Biochemist: The target is a predicted acetyltransferase from Pseudobutyrivibrio, and the binder is a nanobody directed at a site made largely of loops, with some strand and helix.

The target sequence is: MIYLKEANIEDAKAEYEMFAQMPEDENGFTNPEFGASFDEYVNTILPKKINNSKGLDLPDGFVPQTDFFLWDDDKVVGLFRLRHYLNDFLRENAGHIGYGIRKDSRGNGYATKGLELLLAVGKDIIEEDEFYLSVHKDNKASIKVQMSNGAKIVREDEINYYTRIAKN

The starting nanobody is: QVQLVETGGGLVQAGGSLRLSCAASGNFKSTYPMGWFRQAPGKQRELVAAITAVGNANYADSVKGRFTISRDNTKGSVYLQMNSLKPEDTAVYYCAAWDIHWFNEDDMYWGRGTQVTVSS

The predicted pose of the binder on its target:
Amino acid sequence: MIYLKEANIEDAKAEYEMFAQMPEDENGFTNPEFGASFDEYVNTILPKKINNSKGLDLPDGFVPQTDFFLWDDDKVVGLFRLRHYLNDFLRENAGHIGYGIRKDSRGNGYATKGLELLLAVGKDIIEEDEFYLSVHKDNKASIKVQMSNGAKIVREDEINYYTRIAKN
Amino acid sequence: QVQLVETGGGLVQAGGSLRLSCAASGNFKSTYPMGWFRQAPGKQRELVAAITAVGNANYADSVKGRFTISRDNTKGSVYLQMNSLKPEDTAVYYCAAWDIHWFNEDDMYWGRGTQVTVSS
């Protein structure tokens, strides 16, 4: 069974196992705290993720966001991040959504399924009339994931496509 | 690992100008957006300006018209030209870089910061 679940304390071990396997930076996943211990995850990183979803502990220029882990039965296979609304910077650049799939789980359709599930829950969360996304033109896999979920390209530059997915 | 090193901070009189520079090294990708944040004593860090790899810039309202962000992708560098400085611009200025999908404080690379002090 494939499902999304918000970051939470009870699942910290399974979440950490996925987080710890992510490299410092790989194809759209920056991990500046690469090498964090489980204690650091449980006591610092995860509480901040939970607070951010409540609009707490956010510096100016950042918006509330929720981290959803993608589960296949009892294994965490990916991470999907949903911003609750957009400021001017996010509207023109990153948009609502970022995601990544655990390296050893790629090529199994998890990104496409996870985005589908995120859009279903996110339509009741985001303030905007549609989902804003972006993707690097070199990232063919992510382009396909977005297009498979009904994305339309509304703008591009030399490096990125900027896309929209309808709420309904 | 990505390393970001800021230079160009200092003491300047109100109405003056400073130019901050930030050089990226390590696993830095030229496709990363980059930006400047600042933190005044007793306040939270705040976004000042950000620029995409293709040069699209955004500014905080408090600095529009006075500050200009630019970048040199061949050097992996980002710059902040600060004109018409005010005492309220006094802060530690931090360079940051991130992936377009992961704009959150904990997922960004940060420099160590450079002090800017604007005297009246």

What does the site look like?

Structural biologist: Every structure and outcome here is a model's prediction, with no experiment behind it. Numbering runs sequentially along each chain, without an antibody scheme. The target offers hydrophobic surfaces around F29, F62 and F89, positive charges at K48, R81 and R83, and polar groups such as N93 and S134. The nanobody meets them mainly through CDR3, helped by its other loops and framework.

Biochemist: What does Y32R do in the binder's CDR1?

Structural biologist: It is predicted to be tolerated, ranking about level with the start, which remains the running best. The tyrosine's hydrogen bond to target D25 becomes a salt bridge. Arginine suits an acidic neighbour, but exchanging one polar contact for another brings no evident gain.

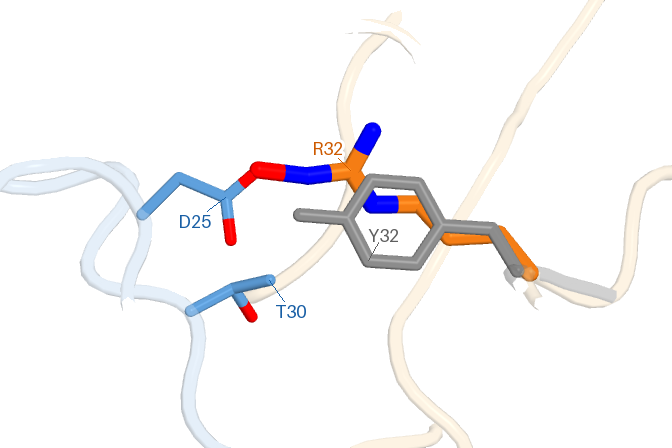
Binder change Y32R is shown near target D25 and T30, with the old side chain gray, the new one orange and target residues blue. Throughout, dashed lines are the polar contacts of just the one model drawn; the description keeps to bonds found in a majority of the models.

Biochemist: What about H101R with E105W, both in CDR3?

Structural biologist: That variant ranks lower than the start. Binder H101 hydrogen-bonds to target R83 through its own backbone and also bonds to the backbone of target S134. Binder E105 pairs with target K48 and lies against P59 and F62. The variant cannot be placed reliably, so although the larger side chains may fit poorly, neither can be singled out.

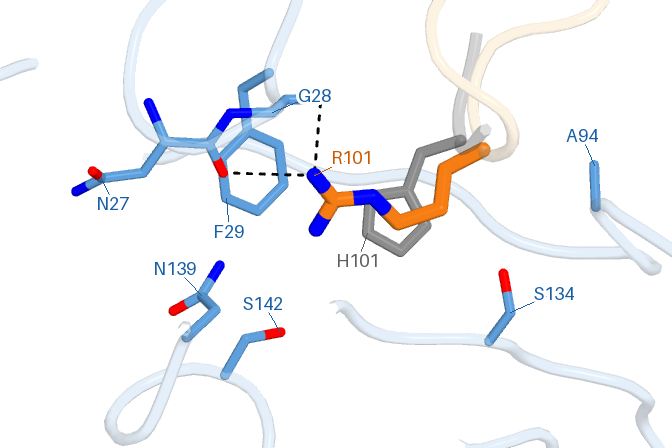
Binder change H101R is shown with target G28, F29, A94 and S134.

Biochemist: How does F103L fare in the same loop?

Structural biologist: It is predicted to be damaging relative to the start. The phenylalanine nestles against target F62, F89 and L90. Leucine is hydrophobic too, but smaller and without a flat ring, so it may span that cluster less well. This is an inference, since the variant's placement is uncertain.

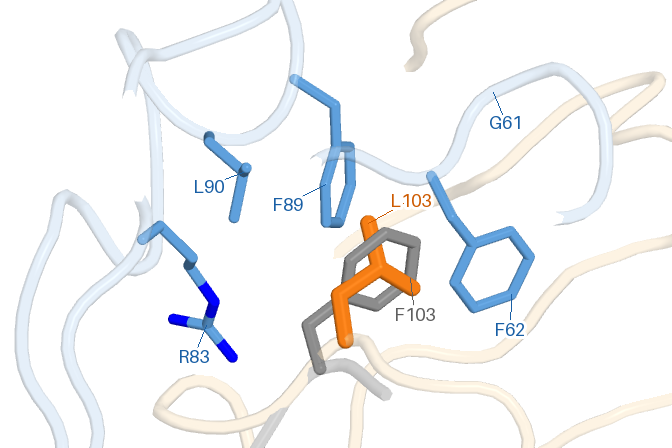
Binder change F103L is shown with target F62, R83, F89 and L90.

Biochemist: And A50I in CDR2 together with E105I?

Structural biologist: The pair ranks about the same as the start, which stays the running best. Binder position 50 still touches target F89, though binder N58 no longer does. I105 gives up the salt bridge to target K48 but stays against P59 and F62. That bridge may be dispensable, unless A50I compensates for it.

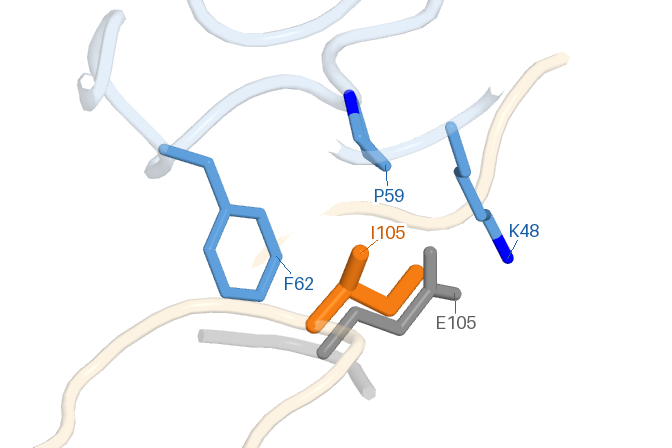
Binder change E105I is shown with target K48, P59 and F62.

Biochemist: What happens with D107P and Y109L, further along CDR3?

Structural biologist: They rank far lower than the start. Binder D107 forms a salt bridge with target R81 and a backbone hydrogen bond to T30, while binder Y109 rests on target E24, T30 and P32. No dependable arrangement emerges for the variant. Proline removes both the charge and the backbone NH, a plausible cost, but the leucine may contribute.

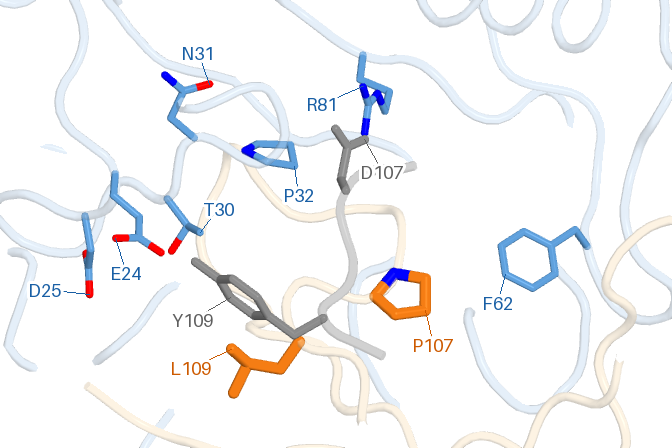
Binder changes D107P and Y109L are shown with target E24, T30, P32 and R81.

Biochemist: What does F103H give?

Structural biologist: It ranks lower than the start. Histidine keeps a flat ring, but a smaller, more polar one, which probably suits target F62, F89 and L90 less than phenylalanine does. The modelled complex is too uncertain to show its new contacts.

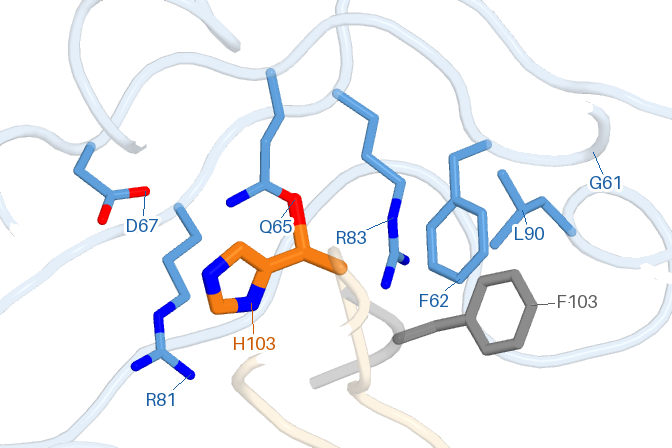
Binder change F103H is shown with target F62, Q65, R83 and L90.

Biochemist: How about H101Q with N104G, also in CDR3?

Structural biologist: This pair is predicted to be advantageous and becomes the running best. Binder Q101 keeps the hydrogen bonds to target R83 and S134 and adds contact with G98. Binder G104 loses the asparagine's hydrogen bond to target Q65 and only grazes F62, Q65 and R81. Elsewhere, binder L47 gains contact with target G61, and binder Y109 leaves target E24. Glutamine may fit better, or glycine may relieve crowding in the loop, but their effects cannot be separated.

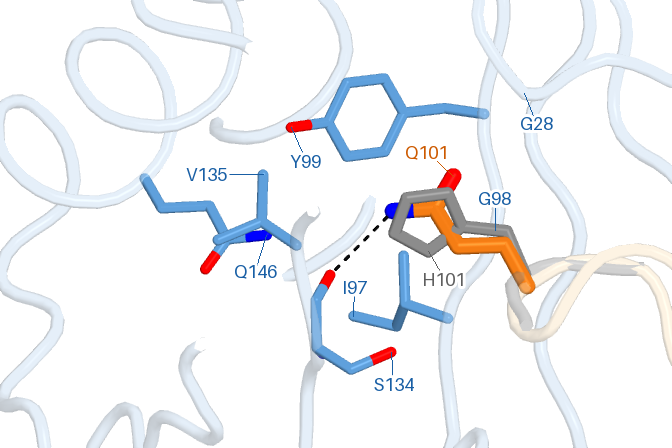
Binder change H101Q is shown with target G98, Y99 and S134.

Biochemist: On that background, what do F103G and D107G do?

Structural biologist: They are predicted to be severely damaging. Glycines remove both the ring lying against target F62, F89 and L90 and the carboxylate paired with target R81. They may also leave CDR3 too flexible, though there is no trustworthy structure to tell these costs apart.

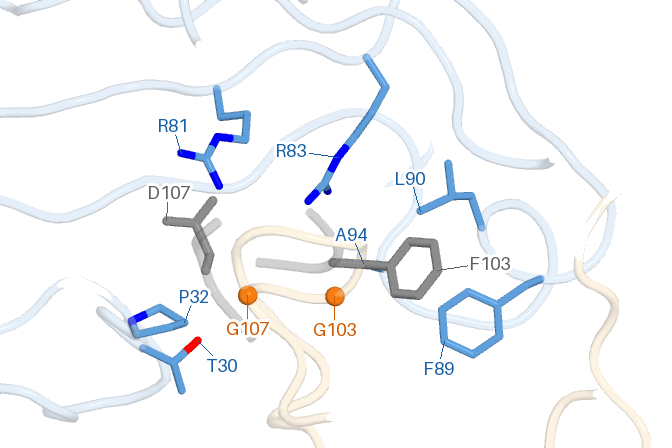
Binder changes F103G and D107G are shown with target T30, R81, F89 and L90.

Biochemist: And I100A with G104Y, both in CDR3?

Structural biologist: That variant ranks far lower than the running best. Binder I100 leans on target N93 and Y162, whereas alanine merely brushes A94. Y104 hydrogen-bonds to target N52 and touches Q65, and binder D106 gains a salt bridge to target K48. However, binder F103 loses its backbone hydrogen bond to target R83. The new contacts apparently fail to offset lost packing or a disturbed loop.

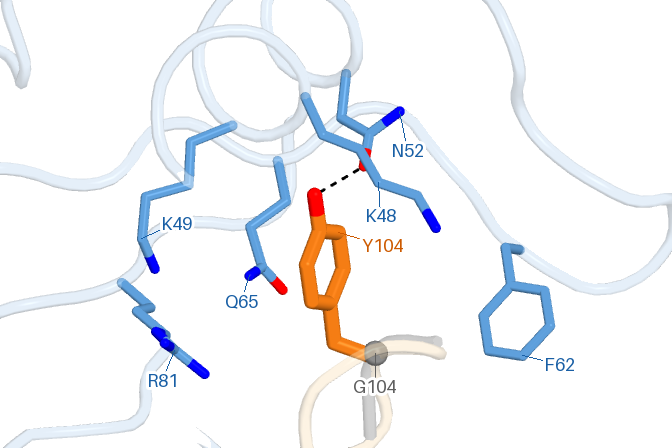
Binder change G104Y is shown with target K48, N52, F62 and Q65.

Biochemist: What about T52W in CDR2 with G104W?

Structural biologist: The prediction is heavy damage compared with the running best. Beforehand, binder T52 scarcely reaches target N93, and G104 only skims target F62, Q65 and R81. Light contact need not mean there is room for tryptophan. Crowding at either position is plausible, but the variant has no reliable placement to confirm it.

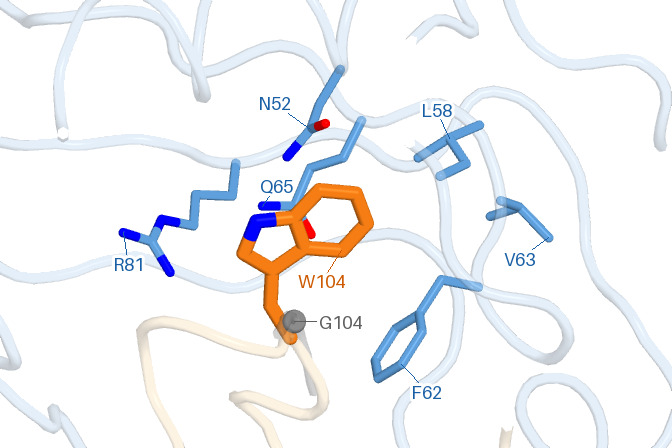
Binder change G104W is shown with target N52, F62, Q65 and R81.

Biochemist: How does I100Q do by itself?

Structural biologist: It ranks higher and joins H101Q and N104G in the running best. Where isoleucine touches target N93 and Y162, glutamine lies against N93 and A94 and hydrogen-bonds to S134 and the N93 backbone. Its longer, flexible chain and amide seem to suit this partly polar patch, even though binder D107 loses its backbone hydrogen bond to target T30.

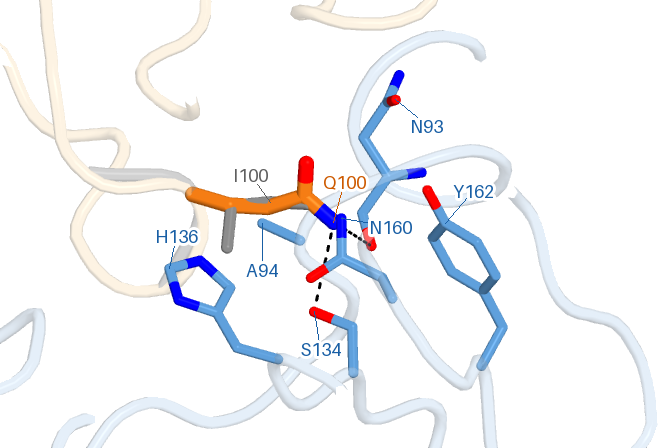
Binder change I100Q is shown with target N93, A94, S134 and Y162.

Biochemist: And G104I by itself?

Structural biologist: It is predicted to be strongly damaging against the new running best. Glycine makes only glancing contact with target F62, Q65 and R81, and with isoleucine the complex becomes uncertain. This isolates position 104, suggesting that it has little room or needs a backbone shape that a beta-branched residue resists.

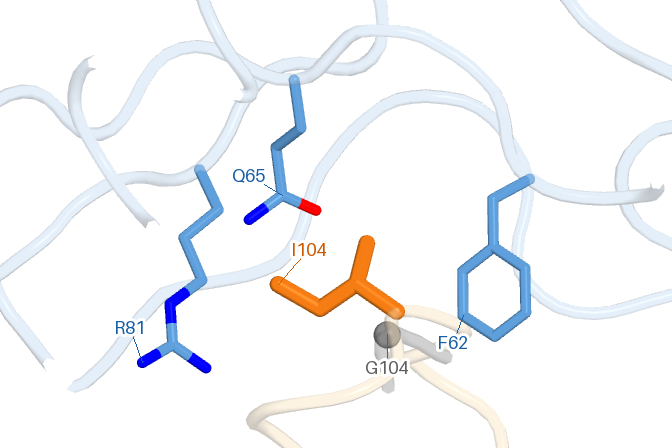
Binder change G104I is shown with target F62, Q65 and R81.

Biochemist: What comes of W98F with G104Y?

Structural biologist: Together they rank far lower than the running best. Binder W98, early in CDR3, sits against target F89, and phenylalanine would offer less surface there. Tyrosine adds bulk where G104 hardly meets the target. The new contacts cannot be trusted, and although the result fits the other large residues at 104, W98F may share the blame.

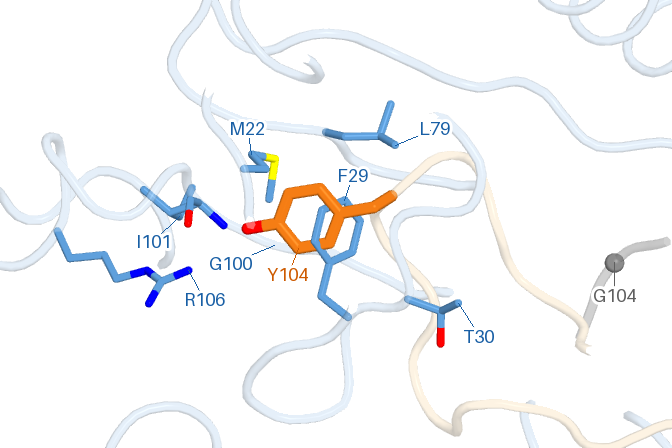
Binder change G104Y is shown with the variant laid onto the earlier design's pose, with target F29, T30, L79 and G100 drawn.

Biochemist: How about N58Y in CDR2 with Y109F?

Structural biologist: These are predicted to be tolerated, with no real shift in rank, so the running best is unchanged. Binder Y58 keeps the contact with target F89 and extends to D88. F109 touches target T30 just as tyrosine does, suggesting that the hydroxyl contributes little.

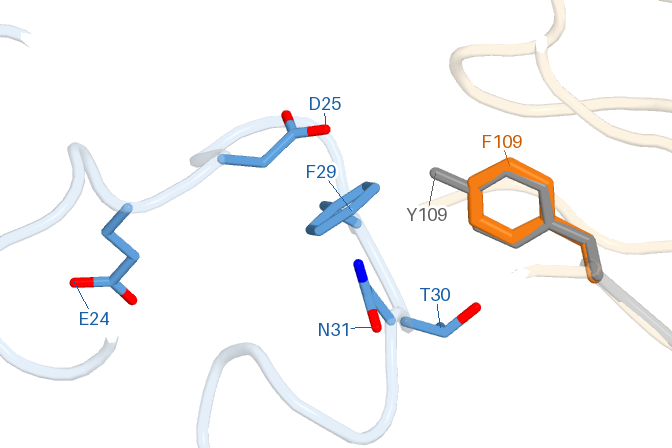
Binder change Y109F is shown with target E24, D25 and T30.

Biochemist: And N58R with F103P?

Structural biologist: This variant ranks far lower than the running best. Both original residues touch target F89, and binder F103 also meets F62 and L90 and hydrogen-bonds through its backbone to target R83. Proline removes the aromatic ring and constrains that backbone, which could explain the drop. Without a credible modelled complex, arginine's part remains unknown.

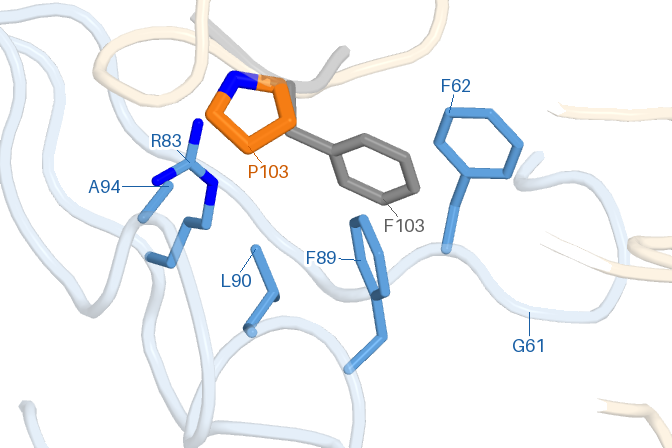
Binder change F103P is shown with target F62, R83, F89 and L90.

Biochemist: What do Q100M and Y109S do?

Structural biologist: They are predicted to be highly advantageous, and both enter the running best. Methionine gives up glutamine's hydrogen bonds but stays against target N93 and A94 and reaches F89. Serine loses the tyrosine's contact with target T30 and finds no lasting partner. Binder P33 now touches target F89, binder T52 meets target N93, and binder N56 hydrogen-bonds to target E92. Meanwhile, binder Y32, D99 and Q101 lose contacts with target D25, G28 and G98, respectively. A flexible hydrophobic chain at 100 and less bulk at 109 may let the nanobody settle toward F89, but neither change can take the credit alone.

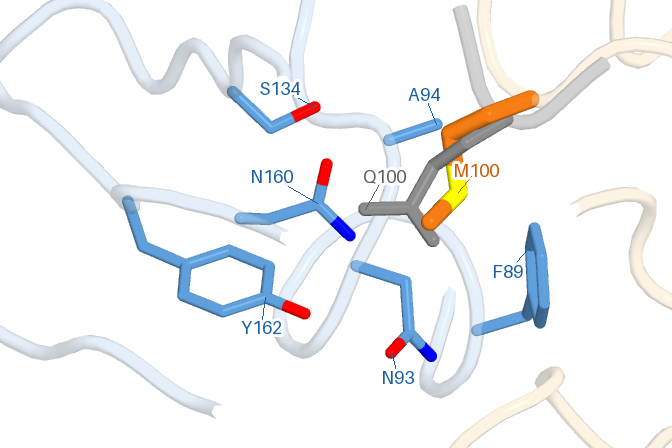
Binder change Q100M is shown with target F89, N93, A94 and S134.

Biochemist: From there, how does F103Q fare?

Structural biologist: It ranks far lower. Glutamine still touches target F89 but loses F62, L90 and the backbone hydrogen bond to R83. Binder W102 gains a hydrogen bond to target T30, yet binder P33, L47 and T52 lose their packing against target F89, G61 and N93, respectively. A polar amide seems unable to replace the ring across this hydrophobic cluster.

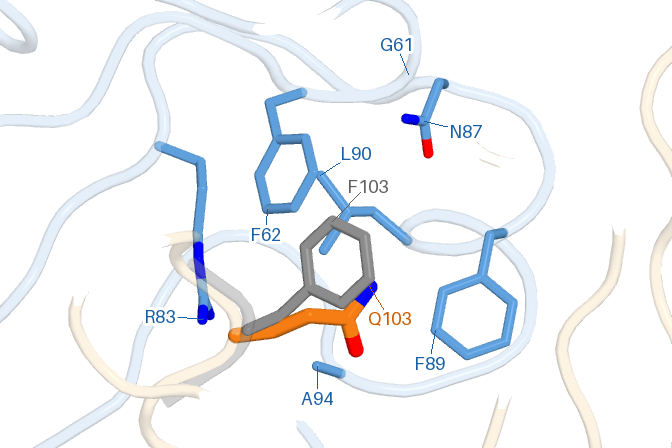
Binder change F103Q is shown with target F62, R83, F89 and L90.

Biochemist: What about E105D?

Structural biologist: It is predicted to be very damaging relative to the running best. Aspartate keeps the salt bridge to target K48 and the contacts with P59 and F62, so its own contacts do not explain the drop. Elsewhere, binder D106 loses its salt bridge to target K48, and binder N58 and W102 lose packing against target D88 and T30, respectively. The shorter side chain may shift the loop as it reaches for the lysine, but that is tentative.

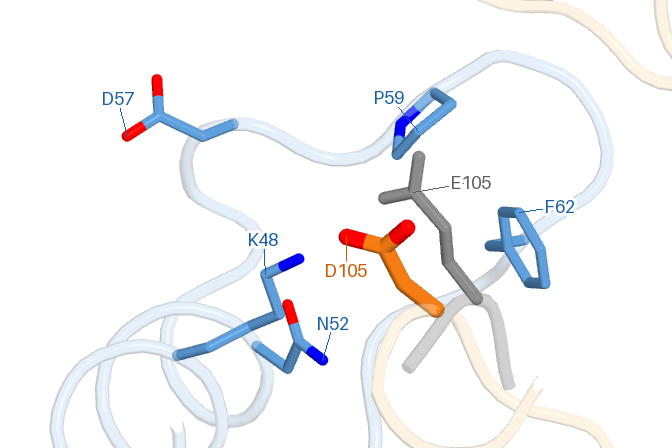
Binder change E105D is shown with target K48, P59 and F62.

Biochemist: Which design is best overall?

Structural biologist: The one carrying I100M, H101Q, N104G and Y109S relative to the start. It ranks far higher than the starting nanobody, and its interface is predicted with confidence.

Its sequence is: QVQLVETGGGLVQAGGSLRLSCAASGNFKSTYPMGWFRQAPGKQRELVAAITAVGNANYADSVKGRFTISRDNTKGSVYLQMNSLKPEDTAVYYCAAWDMQWFGEDDMSWGRGTQVTVSS

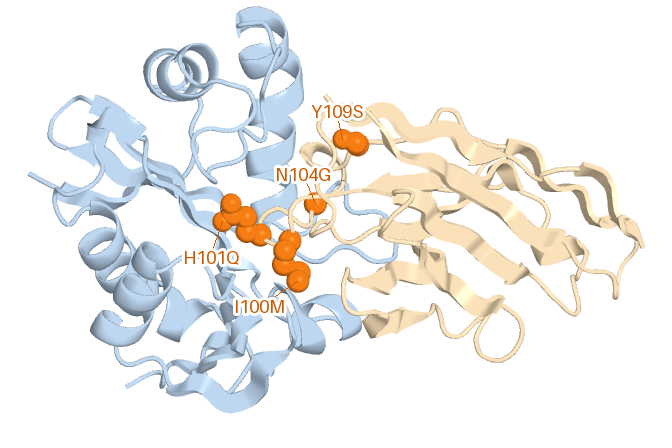
The whole final complex is shown with the target pale blue, the binder pale orange and the side chains that differ from the start as orange spheres.

Biochemist: So what does this target want from a binder?

Structural biologist: The predictions favor hydrophobic coverage of target F62 and F89. The clearest case is binder F103, which spans both along with L90: leucine, histidine and glutamine each rank lower there. Binder F37 and M108 add contact with target F62, while binder P33, A50, T52, N58 and W98 surround target F89. Binder W102 lies among target F29, L79, R81 and Y99, though no variant tests it.

At binder position 100, they favor a long, flexible side chain against target N93 and A94. Glutamine ranks above isoleucine, and methionine paired with serine at 109 ranks much higher still. They also favor glutamine at 101 together with glycine at 104. Acidic binder residues at 105 and 106 pair with target K48, and D107 pairs with target R81. Glutamate is preferred to aspartate at 105, although isoleucine is tolerated alongside A50I, so charge alone does not decide that position.

The predictions argue against replacing F103, putting a bulky residue at 104 or shortening E105 to aspartate. Removing D107 also looks risky, though that evidence comes only from paired changes.